Researcher: How should an antibody grip a surface where lysines and a glutamate, all costly to strip of water, sit among hydrophobic side chains? This site of strands and loops belongs to the mitochondrial-like propionyl-CoA carboxylase alpha chain of Xenia sp. Carnegie-2017.

The target sequence, possibly a single domain, is: MNETQNNYSRNMKEKPKEDLTPFLDSPMPGTVISVTCEPGQEVAEGQEVCVVEAMKMQNSLCVQKSGRIKKVNCKPGDKILEGDRLIELE

The starting antibody Fv is: VH: EVQLVESGGGLVQPDGSLRLSCAVSGYTFGPVDMSNWIRQTPGKGLEWVASVYDSGSAIYNPSVKGRITISRDGSKNTFYLQMNSLRAEDTAVYYCAKGGVENFVDYFDVWGQGTLVTVSS VL: DIQLTQSPSSLSASVGDRVTITCRASKSIRLSGTNLLNWYQQKPGRAPKLLIYAASTLQSGVPSRFSGSGSGTDFTLTISSLQPEDFATYYCQQDLGTPYTFGQGTKVEIK

Predicted complex (target, then binder):
């Protein structure tokens, strides 16, 4: 086998999968209006999981991938900042 | 022009139930407006009880969780406080209030005149 | 829960006096440069009325003799020249997080 196959054989360990749990982090400062998901719930990509007030308008925050809700880190009335971790997927 | 009027207060026995109403005029609540109940005990200060958004999303003071429900009916002009399993410490003047928001600061900008709830045997 | 402690609990003052009321929060209630503290006035037999929001911003229609100051944990409401209609109890309130909480109140009596 050529050097490419030898590299394949010698490096057959898959790259480590990223060990990041999918998260929904707040994209903006605001106040949580509602949380439309629960721990254990299955959600689809693009599904609204919370609504926040920013600039006197409601903003729907949606998950970026399908999965099951592991943890909800916010509740209605909470003040949030950009980057705050609101929802964790498994 | 914005007016809030409470009703439904009165004398109730311990472990009883009471439903308070807040009629709103001169303002249409939008999705980011909170509808609120705050109570005041005689000789004591003010205590926030519950808030609800137009969506039906509600938040409660832990002191009343499980016994009290805030709701808004299909109309945006009236909201309610359902009070169950009432105790002597629930005796208070109950105010409804409109929430306002400015640069994510929330405040209670218009209040009703209050309705007295008395819990006694 | 965030506790708000006002000082004094009551005071007596004459018309024209400068009155200062303090509110101390059990933790900082400043978020992103904004102080999440509001002040209310309540006259006997009446509902509370919003005076000041965000620690220092005067609500529309409130006389300019009222002012608010402070940051973080320590806040002050000042009445620069007390008027007879200022006889009331004053409350601070935080909106950083639930449960929303009020101070215990400061009663201002006119001599």
């Amino acid at each position: 086998m050529n050097e490419t196959q030898n590299n394949y054989s010698r490096n057959m360990k898959e790259k480590p999968k990223e060990d990041l749990t999918p998260f929904l982090d707040s994209p903006m400062p605001g106040t949580v209006i509602s949380v439309t998901c629960e721990p254990g719930q299955e959600v689809a990509e693009g599904q609204e999981v919370c609504v926040v007030e920013a600039m006197k308008m409601q903003n729907s925050l949606c998950v970026q991938k399908s999965g099951r809700i592991k943890k909800v880190n916010c509740k209605p009335g909470d003040k949030i900042l950009e980057g705050d971790r609101l929802i964790e997927l498994e | 022009e914005v007016q809030l009027v409470e009703s439904g207060g009165g004398l109730v026995q311990p472990d009883g139930s009471l439903r308070l109403s807040c009629a709103v005029s001169g303002y249409t609540f939008g999705p980011v407006d909170m509808s609120n109940w705050i109570r005041q005990t005689p000789g004591k200060g003010l205590e926030w009880v519950a808030s609800v958004y137009d969506s039906g999303s509600a938040i409660y003071n832990p002191s009343v969780k499980g016994r009290i429900t805030i709701s808004r009916d299909g109309s945006k002009n009236t909201f309610y406080l359902q009070m169950n399993s009432l105790r002597a410490e629930d005796t208070a003047v109950y105010y409804c209030a409109k929430g306002g928001v400015e640069n994510f600061v929330d405040y209670f900008d218009v209040w009703g005149q209050g309705t007295l709830v008395t819990v006694s045997s | 829960d965030i506790q708000l402690t006002q000082s004094p609990s009551s005071l007596s003052a004459s018309v024209g006096d400068r009155v200062t009321i303090t509110c101390r929060a059990s933790k900082s209630i400043r978020l992103s440069g904004t102080n999440l503290l509001n002040w209310y006035q309540q006259k006997p037999g009446r509902a509370p009325k919003l005076l000041i929001y965000a620690a220092s911003t005067l609500q529309s229609g409130v006389p300019s003799r009222f002012s608010g100051s402070g940051s973080g944990t320590d806040f002050t409401l000042t009445i620069s020249s007390l008027q007879p209609e200022d006889f009331a109890t004053y409350y601070c309130q935080q909106d950083l997080g639930t449960p929303y909480t009020f101070g215990q109140g400061t009663k201002v009596e006119i001599k």

Modeller: The structures, and every verdict on whether a swap strengthens, weakens or maintains binding, are computed rather than measured. HC and LC mark the binder's heavy and light chains, each numbered sequentially.

In the starting model, HC Asp106 and LC Asp95 both form salt bridges with target Lys79, while HC Glu102 pairs with target Lys56. The first two heavy-chain loops rest against target Ile33, Ser34, Glu53, Gln58 and Pro76.

Researcher: The first trial takes HC aspartate 106 to asparagine, in CDR-H3. What happens?

Modeller: It is predicted to stabilize the complex greatly, and becomes the running best. The salt bridge to target Lys79 gives way to hydrogen bonds with that lysine and target Thr31. With LC Asp95 already answering the positive charge, a neutral amide may be cheaper to bury than a second carboxylate, and it can donate hydrogen bonds as well as accept them.

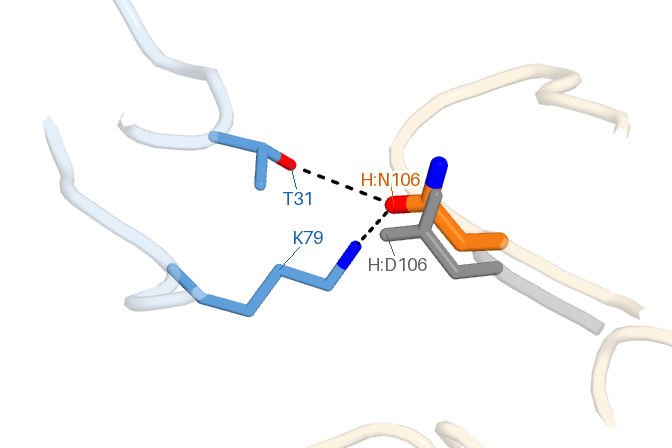
HC aspartate 106 to asparagine beside target Thr31 and Lys79, with the old side chain gray, the new one orange and target residues blue. Here and below, any dashes link polar atoms that lie close in one sampled model; the description keeps to bonds found in a majority of the models.

Researcher: What about HC valine 32 to threonine, in CDR-H1?

Modeller: That swap is predicted to destabilize the complex, so valine stays. Valine lies against target Glu53, Lys56, Met57 and Gln58, whereas threonine keeps only Glu53 and Met57. The two are similar in shape, which suggests that a methyl suits the carbon-rich stems of these side chains better than a hydroxyl.

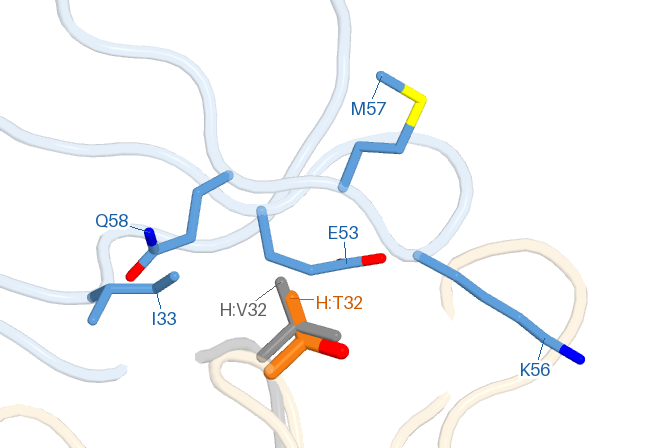
HC valine 32 to threonine, with target Glu53, Lys56, Met57 and Gln58.

Researcher: And HC methionine 34 to arginine, HC serine 57 to threonine and HC isoleucine 59 to methionine together?

Modeller: The predicted complex is more stable, and all three join the running best. HC Arg34 grazes target Thr31 and Gly77, where methionine has no lasting contact. In CDR-H2, HC Thr57 gives up serine's hydrogen bond to the target Ile33 backbone, keeps target Ser34 and adds target Pro76. HC Met59 meets that proline as isoleucine does. HC Asn106 also loses its bond to target Thr31. Better packing around the proline may outweigh the lost bonds, but no single swap can be credited.

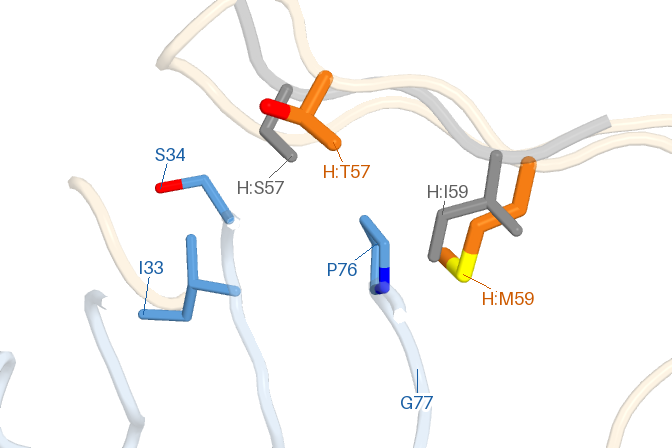
HC serine 57 to threonine and HC isoleucine 59 to methionine, with target Ile33, Ser34 and Pro76.

Researcher: How does LC leucine 31 to phenylalanine fare, in CDR-L1?

Modeller: It is predicted to stabilize the complex and is carried forward. Leucine touches target Lys79 and Leu81, and the ring reaches target Ile80 as well. Its broader face plausibly covers this stretch better, although HC Phe104 stops packing against target Lys79 and Leu81, and LC Ser32 eases off that leucine.

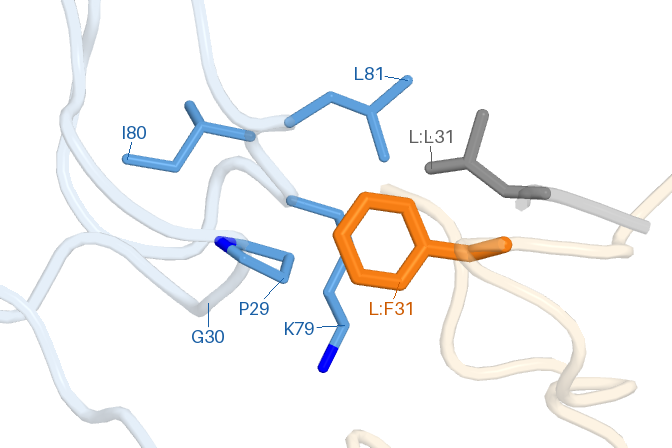
LC leucine 31 to phenylalanine, with target Lys79, Ile80 and Leu81.

Researcher: Suppose a trial combines HC valine 32 to leucine, LC leucine 36 to phenylalanine and LC aspartate 95 to phenylalanine.

Modeller: A large destabilization is predicted, and the set is dropped. The variant has no reliable placement, so its contacts are unknown. It enlarges HC Val32 beside target Met57 and LC Leu36 against target Lys79, and removes that lysine's salt-bridge partner. Crowding or the lost charge could be responsible.

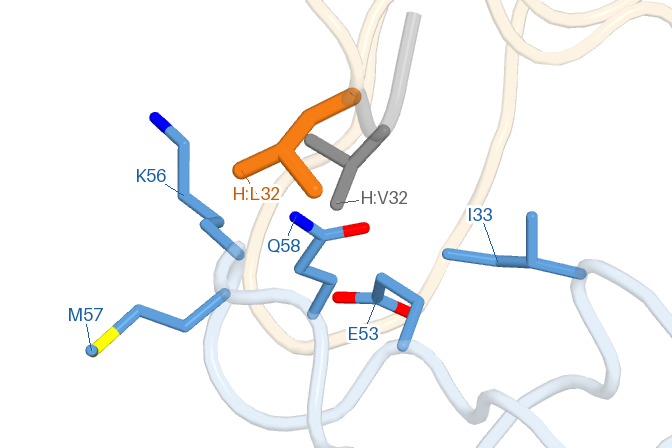
HC valine 32 to leucine, overlaid on the earlier pose near target Glu53, Met57 and Gln58.

Researcher: What does HC valine 101 to lysine do, in CDR-H3?

Modeller: It is predicted to destabilize the complex severely, so valine remains. Valine rests on target Glu53. Lysine might seem a natural partner for that acid, but the binder shifts to another pose, with the lysine hydrogen-bonded to the backbone of target Lys79. The original arrangement may not accommodate a long, charged side chain.

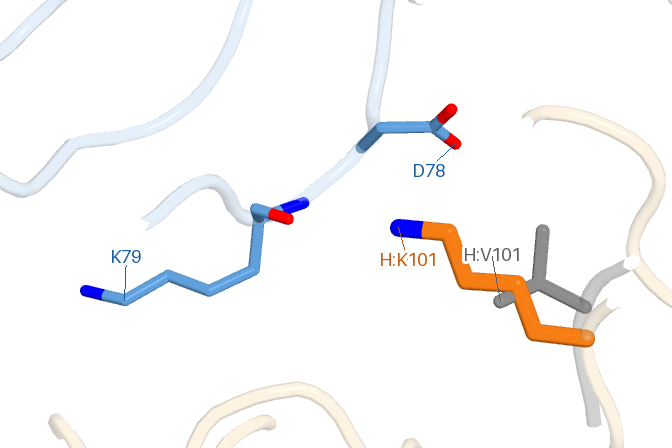
HC valine 101 to lysine near target Asp78 and Lys79, with the old binder overlaid on the new pose.

Researcher: And LC aspartate 95 to glutamine alone, in CDR-L3?

Modeller: Predicted stability falls sharply, and aspartate is kept. Glutamine cannot reproduce the salt bridge to target Lys79, and no dependable pose emerges. An amide helps at HC 106 while this acid is present, so the lysine probably still needs one charged partner.

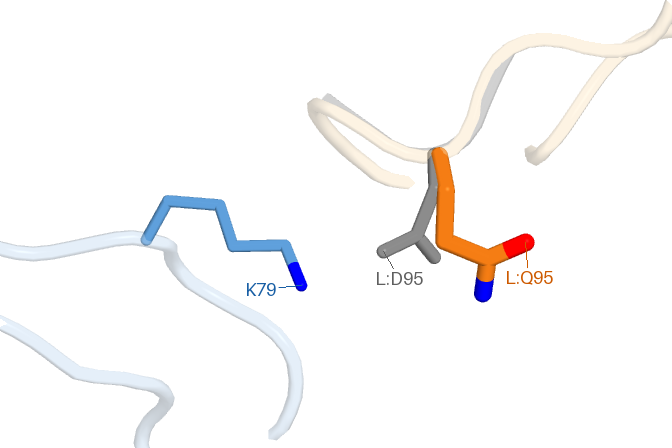
LC aspartate 95 to glutamine, overlaid on the earlier pose beside target Lys79.

Researcher: What of HC proline 31 to leucine, HC tyrosine 53 to phenylalanine and LC phenylalanine 31 to leucine?

Modeller: Together they are predicted to destabilize the complex greatly, and none is retained. The HC positions still touch target Gln58 and Ile33, respectively, but LC Leu31 loses target Ile80. HC Glu102 stops packing against target Lys56, while HC Phe104 regains target Lys79 and LC Thr98 hydrogen-bonds to target Lys75. Undoing the earlier LC gain probably contributes, though the HC swaps may cost something too.

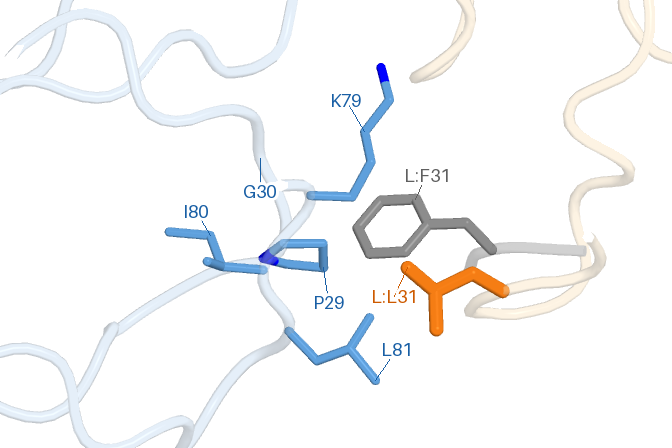
LC phenylalanine 31 to leucine, with target Lys79, Ile80 and Leu81.

Researcher: How about LC serine 32 to phenylalanine?

Modeller: Predicted stability is essentially unchanged, so the running best keeps serine. Serine only brushes target Pro29 and Leu81, while the ring settles against both. Added hydrophobic contact evidently need not bring a gain, and the contacts don't show why.

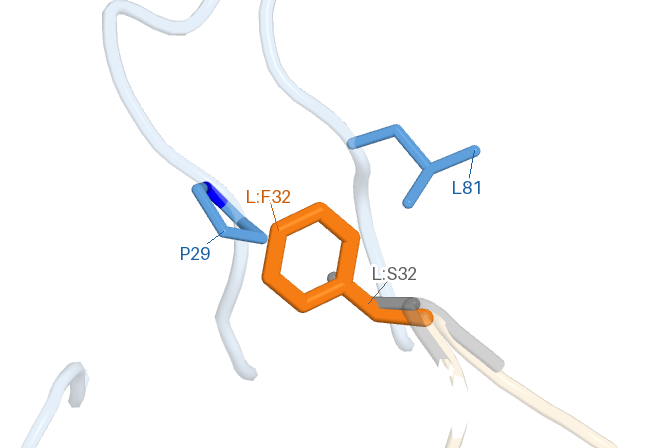
LC serine 32 to phenylalanine, with target Pro29 and Leu81.

Researcher: Take HC proline 31 to arginine, HC glutamate 102 to glutamine and LC phenylalanine 31 to tyrosine.

Modeller: The modelled complex is far less stable, and the swaps are discarded. The original residues meet target Gln58, Lys56 and the Lys79 to Leu81 stretch, respectively, but their replacements cannot be placed with confidence. Losing the salt bridge to target Lys56 is one plausible cause, though it isn't isolated.

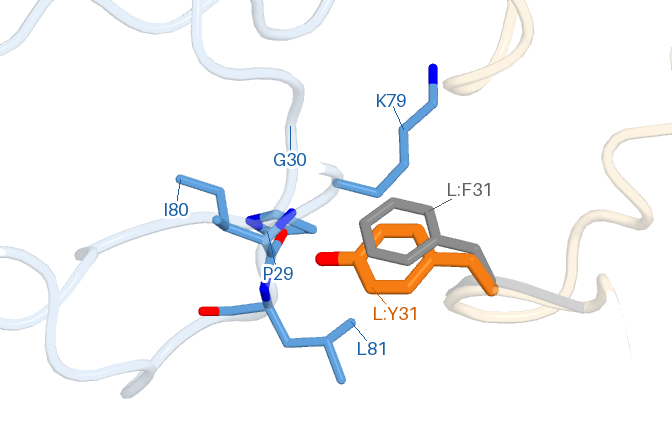
LC phenylalanine 31 to tyrosine, overlaid on the earlier pose near target Lys79, Ile80 and Leu81.

Researcher: What follows from LC leucine 36 to aspartate, in CDR-L1?

Modeller: The swap is predicted to destabilize the complex, and leucine stays. Packing against target Lys79 becomes a salt bridge. LC Asp95 gains a backbone hydrogen bond with that lysine, while HC Asn106 loses its bond and the positive charge of HC Arg34 is no longer close by. As at HC 106, a second acid seems worth less than a neutral neighbour.

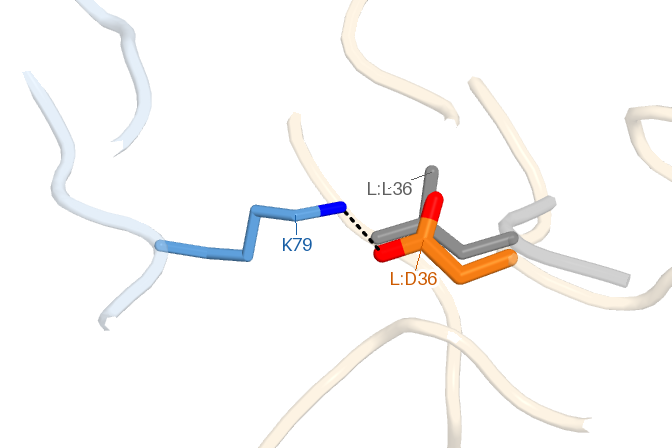
LC leucine 36 to aspartate, beside target Lys79.

Researcher: And HC tyrosine 53 to arginine, HC methionine 59 to phenylalanine and LC tyrosine 100 to tryptophan?

Modeller: This trial is predicted to destabilize the complex heavily, leaving the running best in place. The original residues lie on target Ile33, lie on target Pro76 and skim target Gly77, respectively. Charge beside isoleucine or extra bulk could be at fault, but there is no trustworthy pose to check.

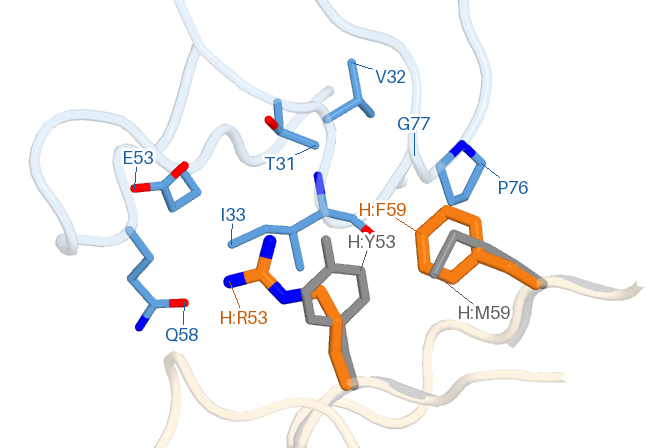
HC tyrosine 53 to arginine and HC methionine 59 to phenylalanine, overlaid on the earlier pose near target Ile33 and Pro76.

Researcher: What happens with HC arginine 34 to aspartate?

Modeller: Computed stability drops, so arginine stays. Arginine sits near the like charge of target Lys79, yet aspartate finds no consistent target contact, and HC Glu102 loses its packing against target Lys56. The effect may be indirect, as the local contacts don't explain it.

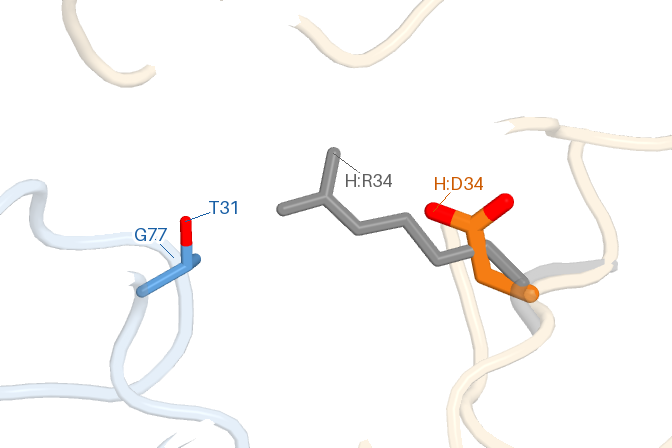
HC arginine 34 to aspartate, with target Thr31 and Gly77.

Researcher: Consider HC arginine 34 to tyrosine, LC phenylalanine 31 to tryptophan and LC serine 32 to valine.

Modeller: Strong destabilization is predicted, and none carries forward. The swaps replace the arginine near target Lys79 and both LC residues beside target Leu81. Tryptophan may be too large for phenylalanine's place, but the pose is uncertain and the effects cannot be separated.

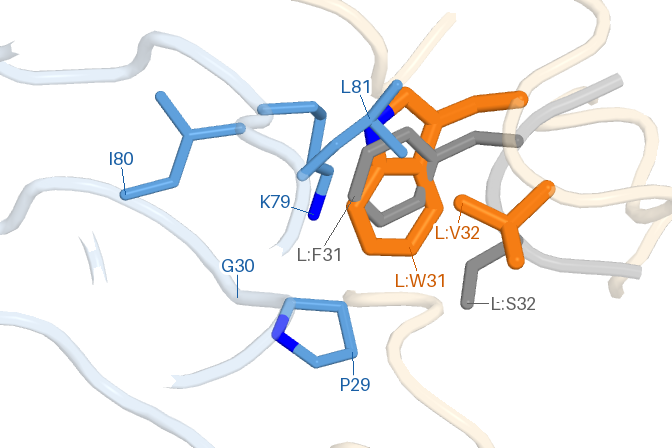
LC phenylalanine 31 to tryptophan and LC serine 32 to valine, with target Pro29, Ile80 and Leu81.

Researcher: What about HC valine 32 to lysine, HC valine 101 to phenylalanine and LC leucine 96 to isoleucine?

Modeller: They are predicted to destabilize the complex greatly and are set aside. In the running best, both valines touch target Glu53, and LC Leu96 just reaches target Lys79. The new contacts are unresolved, but the result fits the single swaps that favor valine at both HC positions.

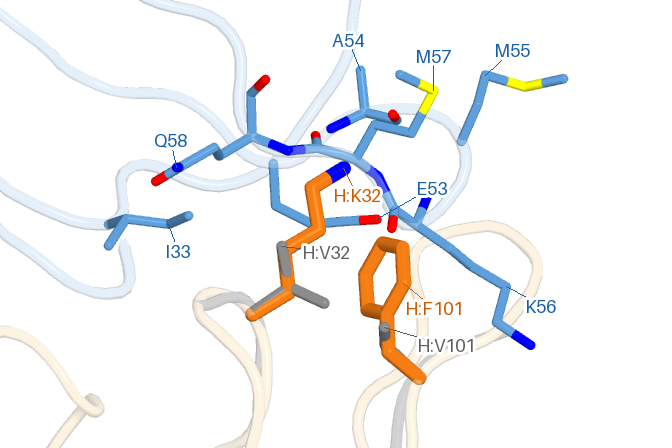
HC valine 32 to lysine and HC valine 101 to phenylalanine, overlaid on the earlier pose near target Glu53 and Lys56.

Researcher: And LC serine 32 to lysine, LC leucine 36 to alanine and LC aspartate 95 to glutamate?

Modeller: The prediction is a much less stable complex, so the running best stands. LC Lys32 leans on target Pro29 and Leu81, and LC Glu95 preserves the salt bridge, but LC Ala36 loses leucine's contact with target Lys79. The charge pair alone appears insufficient, and its geometry or nonpolar cover may matter too.

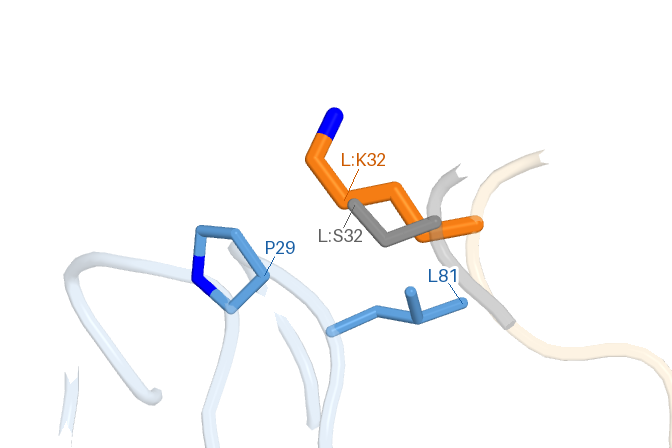
LC serine 32 to lysine, with target Pro29 and Leu81.

Researcher: How does LC leucine 96 to tyrosine fare, in CDR-L3?

Modeller: It is predicted to destabilize the complex severely, and leucine is retained. Either residue makes only glancing contact with target Lys79, so the contacts leave this loss unexplained.

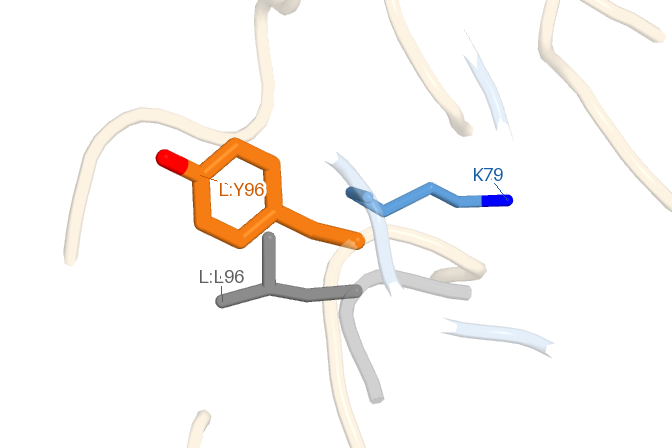
LC leucine 96 to tyrosine, beside target Lys79.

Researcher: Which design is best overall?

Modeller: The one carrying HC Arg34, Thr57, Met59 and Asn106 with LC Phe31. Its complex is predicted to be far more stable than the starting one, and its interface is modelled with confidence.

Its sequence is: VH: EVQLVESGGGLVQPDGSLRLSCAVSGYTFGPVDRSNWIRQTPGKGLEWVASVYDSGTAMYNPSVKGRITISRDGSKNTFYLQMNSLRAEDTAVYYCAKGGVENFVNYFDVWGQGTLVTVSS VL: DIQLTQSPSSLSASVGDRVTITCRASKSIRFSGTNLLNWYQQKPGRAPKLLIYAASTLQSGVPSRFSGSGSGTDFTLTISSLQPEDFATYYCQQDLGTPYTFGQGTKVEIK

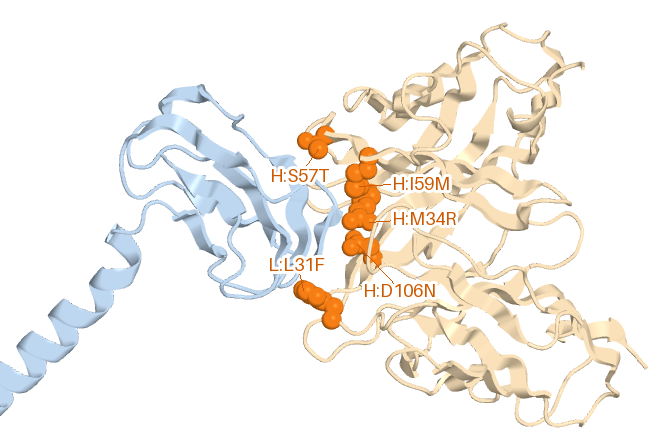
The whole final complex, with the target pale blue, the binder pale orange and side chains that differ from the start as orange spheres.

Researcher: What does this target want from a binder?

Modeller: The predictions favor surrounding target Lys79 with one acid at LC Asp95, a neutral amide at HC Asn106 and nonpolar cover from LC Leu36 and Phe31, whose ring also reaches target Ile80 and Leu81. HC Phe104 adds a backbone hydrogen bond to that lysine. Near target Glu53, they favor compact valines at HC 32 and 101.

The best model also pairs HC Glu102 with target Lys56, HC Tyr53 with target Ile33, and HC Thr57 and Met59 with target Pro76, although these positions change only in combinations.

The predictions argue against neutralizing LC Asp95, placing acids at LC 36, HC 34 or HC 106, replacing the valines with polar or charged residues, and putting tyrosine at LC 96. An extra salt bridge or hydrophobic contact is not by itself enough to raise predicted stability here.